Nanobody substitutions against the Myb-like domain of ASR3

The surface this nanobody covers is mostly helical, with loop residues from both ends of the domain. It mixes hydrophobic side chains with polar amides and many arginines. It belongs to the Myb-like domain of ASR3, a trihelix transcription factor from Arabidopsis thaliana.

Target sequence: RWTRQEILVLIQGKRVAENRVRRGRAAGMALGSGQMEPKWASVSSYCKRHGVNRGPVQCRKRWSNLA

Starting nanobody (VHH): EVQLVESGGGVVQPGGSLRLSCAASGFTSDSYGDYWYRQAAGIERELIASIFPGFEPAYVDSVKGRFTISRDNSENTMYLQMNSLRAEDTGLYYCARYLLLFDDDDDDGGRIIYYWGQGTLVTVSS

Predicted starting complex, target first:
């Protein structure tokens, strides 16, 4: 079960992973309604470095309940 | 009512510095992260820096080493120190606060609420 502290780690990991995803721009497009999904393996790796032993599927699933 | 108000934007020459402030008021939760975003004309708002209790600040590569995020808890204010500014740093800068509302003992509970300021303009021009 995810504790409050573990969820804070997940949130930060999600944001760090988003910072590493280059904003791909199709030629001429400045705005997109498409979503930039982080690689959940990167989020999971961040979590594990911070003592949260959760796999990519667990991270994605937990995030979906927060949003 | 909760509110975030940015200030400190202005016109500066390349190589110059600015310090942005984000004053927070009305918040009652103590579980949150604070972020700076920027938006140049015609492109999406870009997350550039984050500060989260218990974690090192994080930065996007394009500002790393030039920008420093910090918080002053006594003033409920977050800062972004911007050094070595470049023309490509021009844009509208927003602060954001993410609150975690964590329900009771429900393991599937909780939600993130996002609050945004109105933005402060930074122009880097000769």
């Amino acid at each position: 079960r995810w504790t409050r502290q573990e969820i804070l780690v997940l949130i930060q990991g999600k944001r760090v992973a988003e910072n590493r995803v280059r904003r791909g721009r199709a030629a001429g497009m400045a705005l997109g309604s498409g979503q930039m999904e982080p690689k959940w393996a990167s989020v999971s790796s961040y979590c594990k470095r911070h003592g949260v032993n959760r796999g990519p599927v667990q991270c994605r699933k937990r995030w979906s309940n927060l949003a | 009512e909760v509110q975030l108000v940015e200030s400190g934007g202005g016109v500066v020459q390349p190589g110059g510095s600015l310090r942005l402030s984000c004053a927070a008021s009305g918040f009652t939760s103590d579980s949150y992260g604070d972020y700076w975003y920027r938006q140049a004309a015609g492109i999406e708002r870009e997350l550039i820096a984050s500060i989260f209790p218990g974690f090192e600040p994080a930065y996007v590569d394009s500002v790393k080493g030039r920008f420093t995020i910090s918080r002053d808890n006594s003033e409920n204010t977050m800062y972004l120190q911007m050094n070595s500014l470049r023309a490509e740093d021009t844009g509208l800068y927003y602060c954001a606060r993410y609150l975690l509302l964590f329900d009771d003992d429900d393991d599937d509970g909780g939600r993130i609420i996002y609050y945004w300021g109105q933005g402060t303009l930074v122009t880097v021009s000769s």

The structures here are computed rather than measured, and so is every verdict on binding, which rests on a modeled interface. Residues are numbered sequentially along each chain, not by an antibody scheme. Each mutant is made from, and compared with, the best design so far, called the template.

1. Does E56P, in the binder's CDR2, damage the interface with the target? Prediction: No, binding likely holds. Proline removes a negative charge and restricts the backbone, but neither version settles into a reliable position on the target, so no contacts can be assigned. The starting design remains the template.

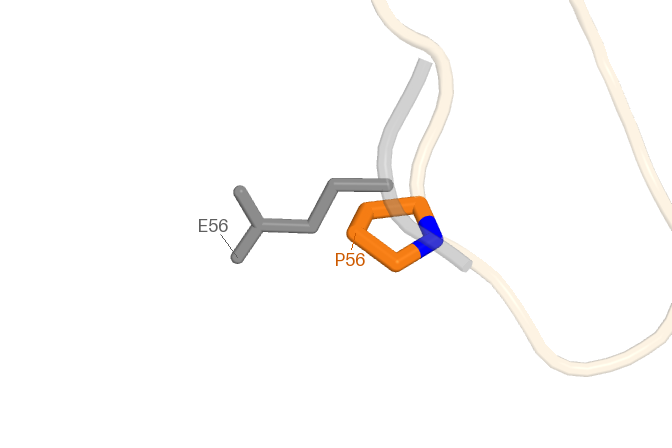
E56P is shown with the old side chain gray and the new one orange; target residues, blue in close-ups, are too distant to appear here. Only one of the repeated predictions is pictured each time, with dashes for its possible hydrogen bonds; the discussion ignores those that don't recur across predictions.

2. Would you keep the CDR2 mutant F55Y or drop it? Prediction: Either way; modeled binding hardly shifts. Tyrosine keeps the aromatic ring and adds a hydroxyl. With both complexes uncertain, there is no telling whether that group finds a partner. The template keeps Phe55.

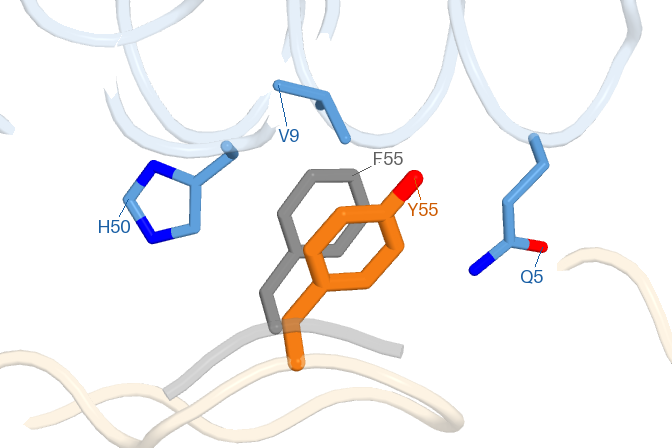
F55Y is shown near target Gln5, Val9 and His50, with the old binder laid onto the new pose.

3. Is S50L+E56Y+F102W bad news for binding? Prediction: No, the expected effect is neutral. The binder gains hydrophobic bulk and loses a charge in CDR2, and takes a larger ring in CDR3. It still lacks a dependable pose, and opposing effects could be hidden in the combination. None is carried forward.

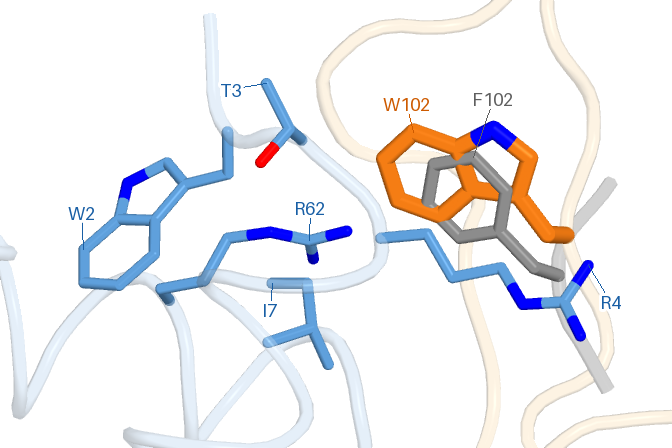
F102W is shown with target Trp2, Thr3, Arg4, Ile7 and Arg62.

4. Can G109D, in CDR3, be regarded as beneficial for engaging the target? Prediction: No, it is computed to be detrimental. Aspartate adds charge beside an already acidic stretch of the binder and removes glycine's backbone freedom. Either might matter, though no trustworthy contacts support an explanation. The template keeps Gly109.

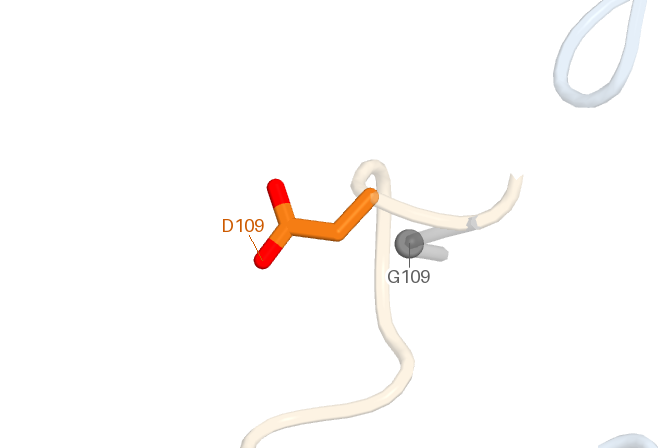
G109D is shown with no target residue near enough to draw.

5. Does Y98F+D107V+G109D harm the interface? Prediction: No, binding likely stays about level. The binder's CDR3 loses a hydroxyl, gains a valine and has a negative charge moved along the loop. Since G109D alone fares worse, its companions may offset it, but the placement is too uncertain to say how. The template is unchanged.

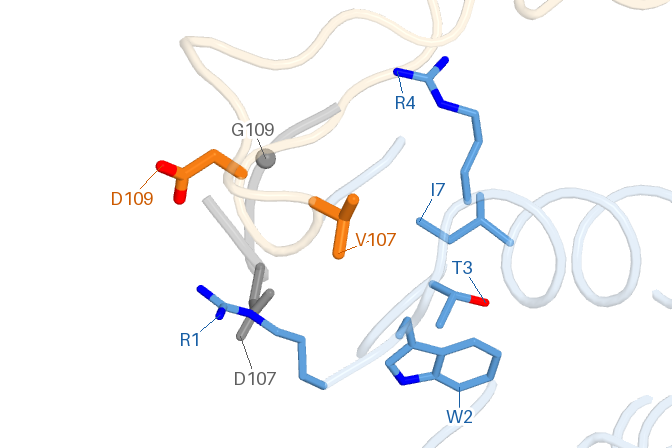
D107V+G109D is shown with target Arg1, Trp2, Thr3, Arg4 and Ile7.

6. Should S31E+S50Y+D107Y be kept or dropped? Prediction: Drop it; modeled binding suffers. CDR1 gains an acid, while CDR2 and CDR3 each trade a small side chain for a large ring. Without a credible pose or separate tests, the loss cannot be assigned to any one substitution.

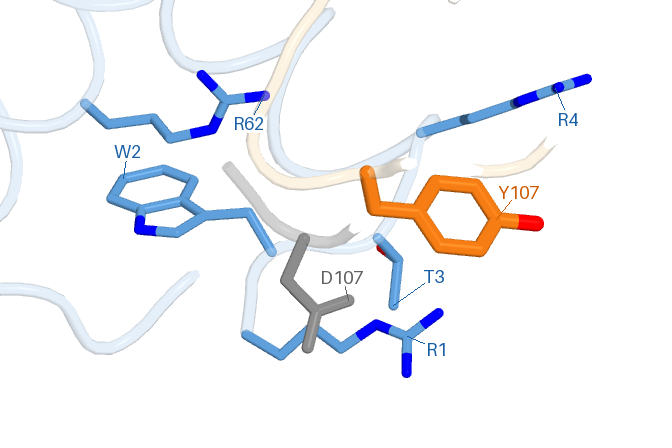
D107Y is shown with target Arg1, Trp2, Thr3, Arg4 and Arg62.

7. Is F52M bad news for binding? Prediction: No, it looks neutral. A flexible hydrophobic chain replaces a rigid hydrophobic ring in CDR2. The binder's position is unresolved with either, so the tie says little about what a formed interface would prefer. The template retains Phe52.

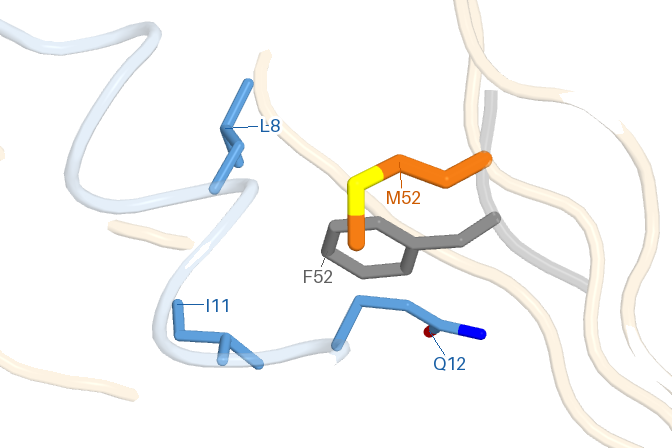
F52M is shown beside target Leu8, Ile11 and Gln12.

8. Can F55I be counted as a benefit to binding? Prediction: No, it is expected to be inconsequential. This CDR2 position stays hydrophobic but exchanges its ring for a branched chain. As with tyrosine, no well-defined complex emerges, and the template stands.

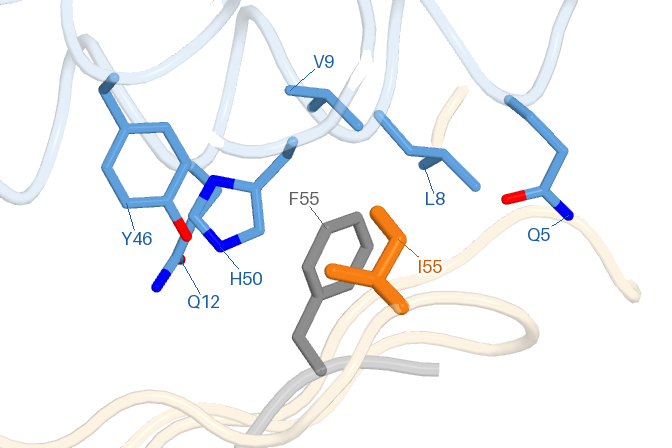
F55I is shown among target Gln5, Leu8, Val9, Gln12, Tyr46 and His50.

9. Does G109Y damage the interface? Prediction: Yes, binding likely suffers. Contacts remain too uncertain to explain it. However, an acid and a neutral aromatic both fare worse at this CDR3 position, which suggests that glycine's small size or flexibility matters more than charge. The binder keeps Gly109.

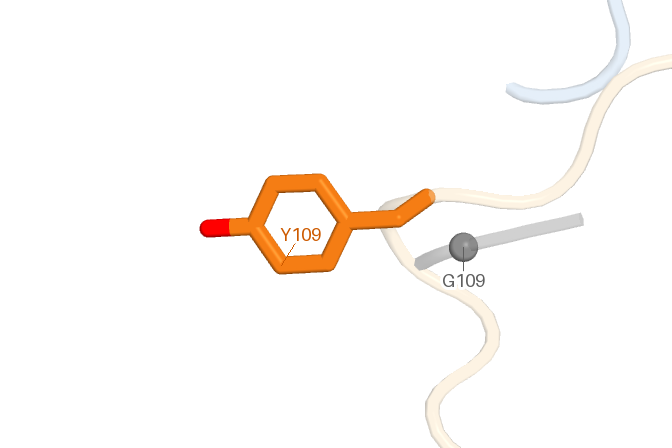
G109Y is shown with no target residue within drawing range.

10. Would you keep F55L or drop it? Prediction: Either way; computed binding is about the same. Leucine joins tyrosine and isoleucine in making little difference at this CDR2 position, and none gives the binder a settled orientation. Phe55 stays in the template.

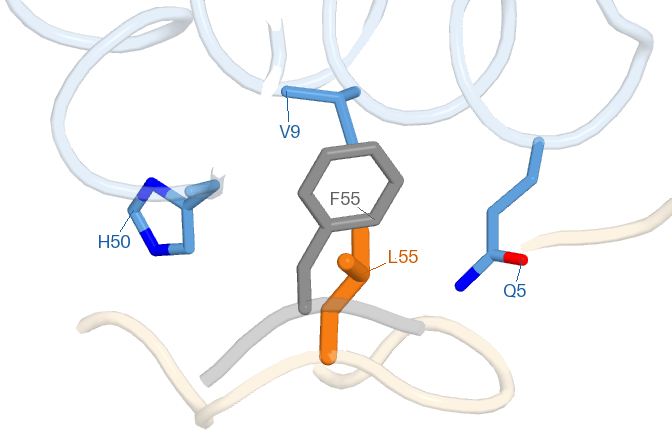
F55L is shown near target Gln5, Val9 and His50, with the old binder superimposed on the new pose.

11. Does S31V spell trouble for binding? Prediction: No, the modeled effect is neutral. A small polar side chain in CDR1 becomes a branched nonpolar one, with no reliable contacts before or after. The substitution is not retained.

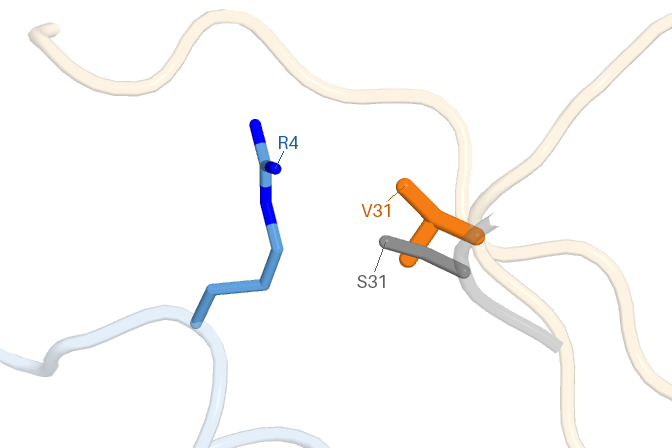
S31V is shown with target Arg4.

12. Can S31D+Y35D+I112W be considered helpful for engaging the target? Prediction: No, it is likely detrimental. CDR1 gains two acids, one at the expense of a ring, and CDR3 gains a bulky indole. Negative charge might seem suited to an arginine-rich target, but it guarantees nothing. The unresolved complex leaves the cause open, and all three are set aside.

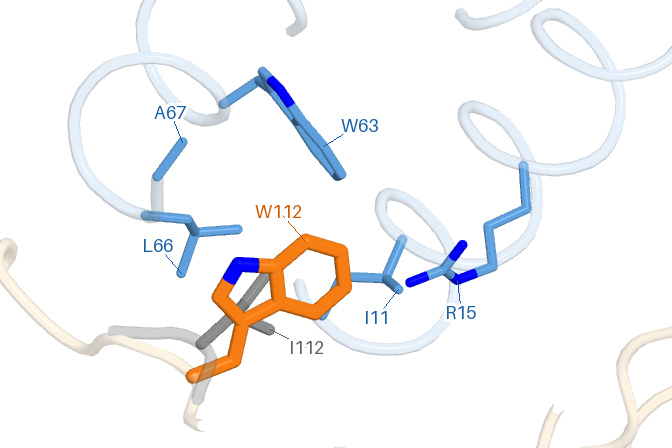
I112W is shown with target Ile11, Arg15, Trp63, Leu66 and Ala67.

13. Does S31G weaken the interface? Prediction: No, binding likely holds. Glycine removes the side chain and can loosen CDR1. Like valine here, it leaves the binder's placement in doubt, and the starting design remains the template.

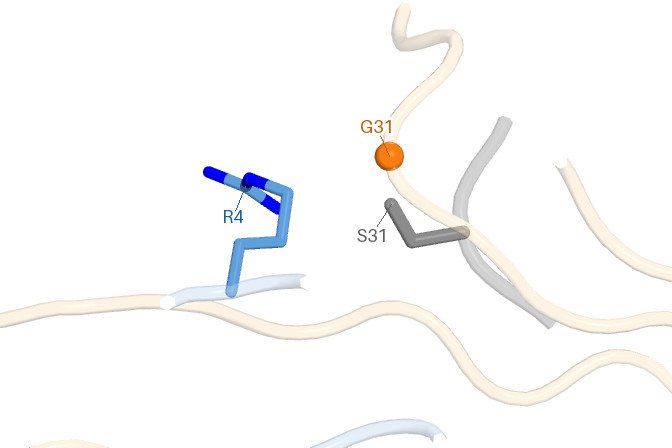
S31G is shown beside target Arg4.

14. Would you keep the CDR3 mutant Y98L+D107T+Y114D or drop it? Prediction: Keep it; modeled binding improves. Where the template has no dependable pose, this mutant has a defined interface. Binder Leu98 rests against target Ile11 and Arg15, binder Asp114 forms a salt bridge with that same arginine, and binder Thr107 makes a backbone hydrogen bond to target Arg62. Arginine has a nonpolar stem and a charged tip, so a leucine and an aspartate plausibly complement it well. The substitutions arrive together, however, and none can take the credit alone. All three enter the template.

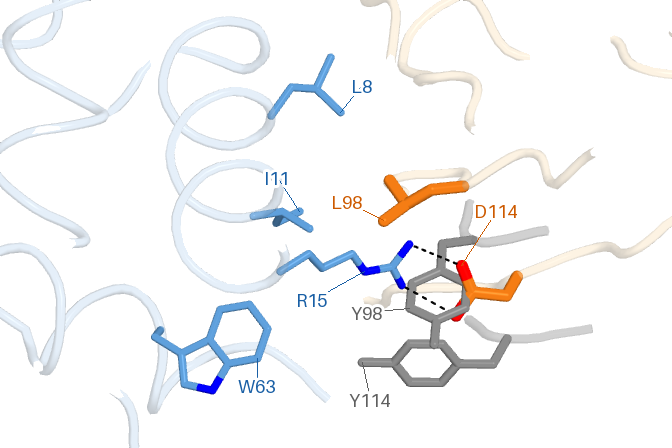
Y98L+Y114D is shown with target Leu8, Ile11, Arg15 and Trp63.

15. Is T107V, in CDR3, bad news for binding? Prediction: Yes, binding is expected to suffer. Valine replaces threonine's hydroxyl with a methyl, keeps the backbone hydrogen bond to target Arg62 and adds packing against target Arg1. Elsewhere, binder Glu44 and Leu100 gain packing with target Ala26 and Ile11 respectively, and binder Asp104 gains a salt bridge to target Arg4. Against that, binder Tyr35 loses its hydrogen bond to target Gln12, and binder Leu47 and Phe55 lose their packing with target Asn19 and His50. The interface appears to shift, perhaps giving up more than it gains. The template keeps Thr107.

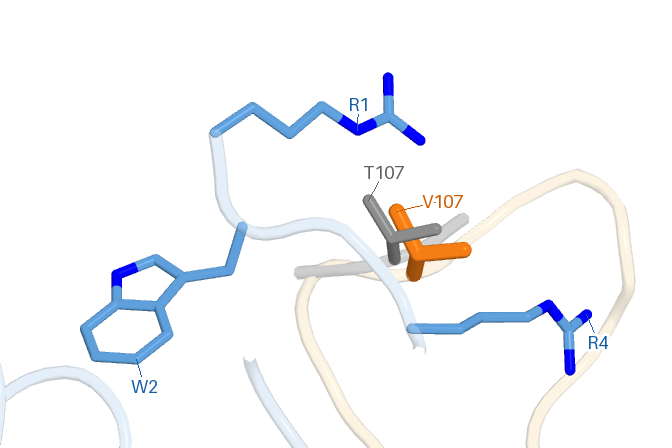
T107V is shown with target Arg1, Trp2 and Arg4.

16. Can A58Y, in CDR2, be regarded as beneficial? Prediction: Yes, computed binding improves. The binder's alanine only grazes target Gln12 and Tyr46, whereas tyrosine lies against target Val16. The larger side chain probably covers a hydrophobic spot on the helix that a methyl group cannot reach. Tyr58 joins the template.

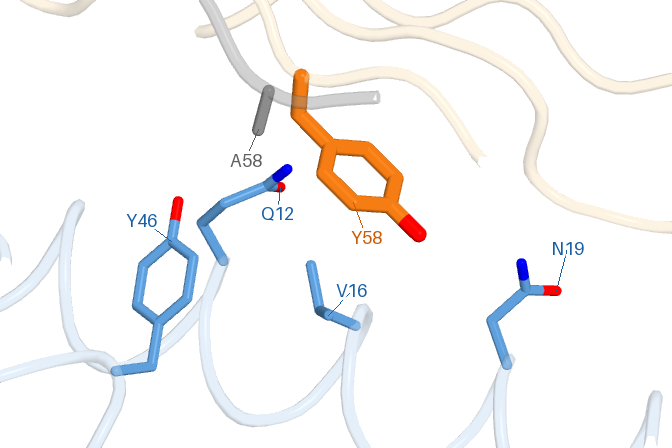
A58Y is shown with target Gln12, Val16, Asn19 and Tyr46.

17. Does P53T, in CDR2, damage the interface? Prediction: No, it likely benefits binding slightly. Proline and threonine both make a backbone hydrogen bond to target Gln5, so the contacts do not explain the gain. Releasing proline's constraint may let the loop sit a little more comfortably. Thr53 is carried into the template.

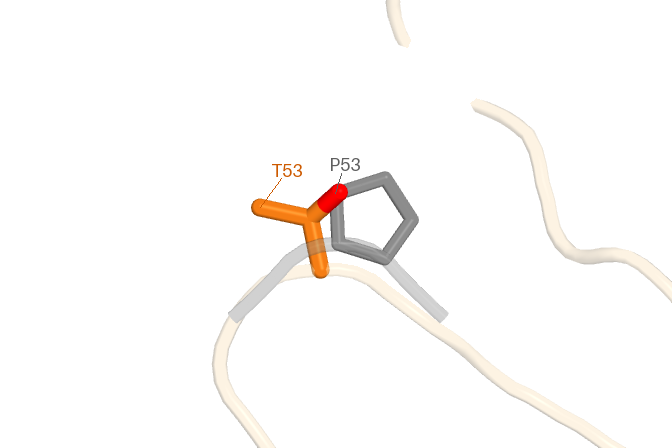
P53T is shown with no target residue close enough to include.

18. Should Y58A+T107D+G109D be kept or dropped? Prediction: Drop it; modeled binding suffers greatly. In CDR2, binder Tyr58 packs against target Val16 and, in this template, also hydrogen-bonds to target Asn19. Alanine loses both and merely brushes target Gln12, Tyr46 and His50. In CDR3, binder Asp107 makes a backbone hydrogen bond to target Arg62, which the template's threonine now only skims, and position 109 keeps its own backbone bond to that arginine. Binder Tyr35 loses its hydrogen bond to target Gln12 and its packing with target Gln12 and Arg15. New packing by binder Leu47, Ser50 and Phe52 apparently does not compensate. Mutants 16 and 4 cast suspicion on Y58A and G109D, but the individual shares are unknown.

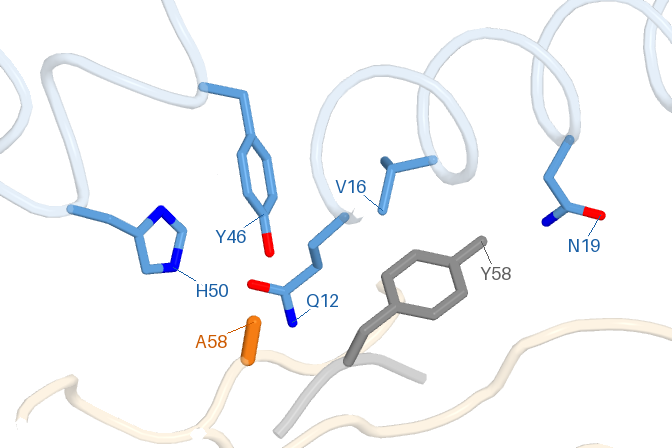
Y58A is shown with target Gln12, Val16, Asn19, Tyr46 and His50.

The best design overall is mutant 17, which carries P53T+A58Y+Y98L+D107T+Y114D. It is predicted to bind far better than the start, with moderate confidence in the modeled interface.

Final sequence: EVQLVESGGGVVQPGGSLRLSCAASGFTSDSYGDYWYRQAAGIERELIASIFTGFEPYYVDSVKGRFTISRDNSENTMYLQMNSLRAEDTGLYYCARLLLLFDDDDTDGGRIIDYWGQGTLVTVSS

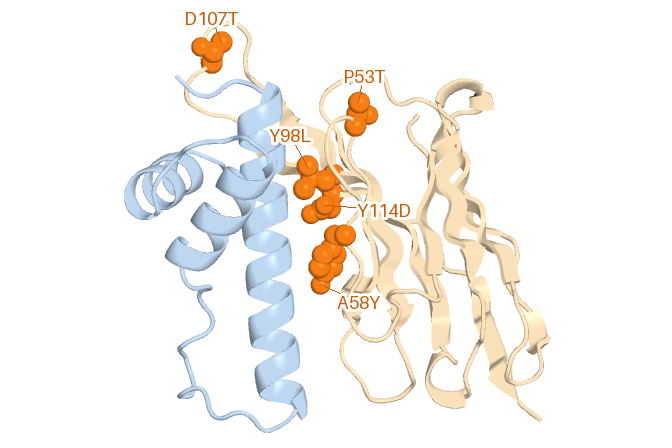
The whole final complex is shown with the target pale blue, the binder pale orange and the side chains that differ from the start as orange spheres.

What does this target want from a binder? The predictions favor hydrophobic cover along its helical face. Binder Phe52, Phe55, Leu98, Leu100 and Phe102 together cover target Ile7, Leu8, Val9 and Ile11, while binder Ile112 meets target Ile11, Trp63 and Leu66. Tyrosine suits places where packing and hydrogen bonding coincide: binder Tyr35 at target Gln12 and Arg15, and binder Tyr58 at target Val16 and Asn19. Of these choices, Tyr58 has the clearest support from a single substitution.

The favored model also places acids directly opposite arginines, pairing binder Glu44, Glu46, Asp108 and Asp114 with target Arg22, Arg23, Arg1 and Arg15 respectively. The backbone of binder Gly109 bonds to target Arg62, and those of binder Gly110 and Ile112 to target Ala67. On the binder, the predictions lean slightly toward threonine over proline at 53. They argue against alanine at 58, valine in place of Thr107, aspartate or tyrosine in place of Gly109 and, more tentatively, changes that cost Tyr35 its hydrogen bond to target Gln12.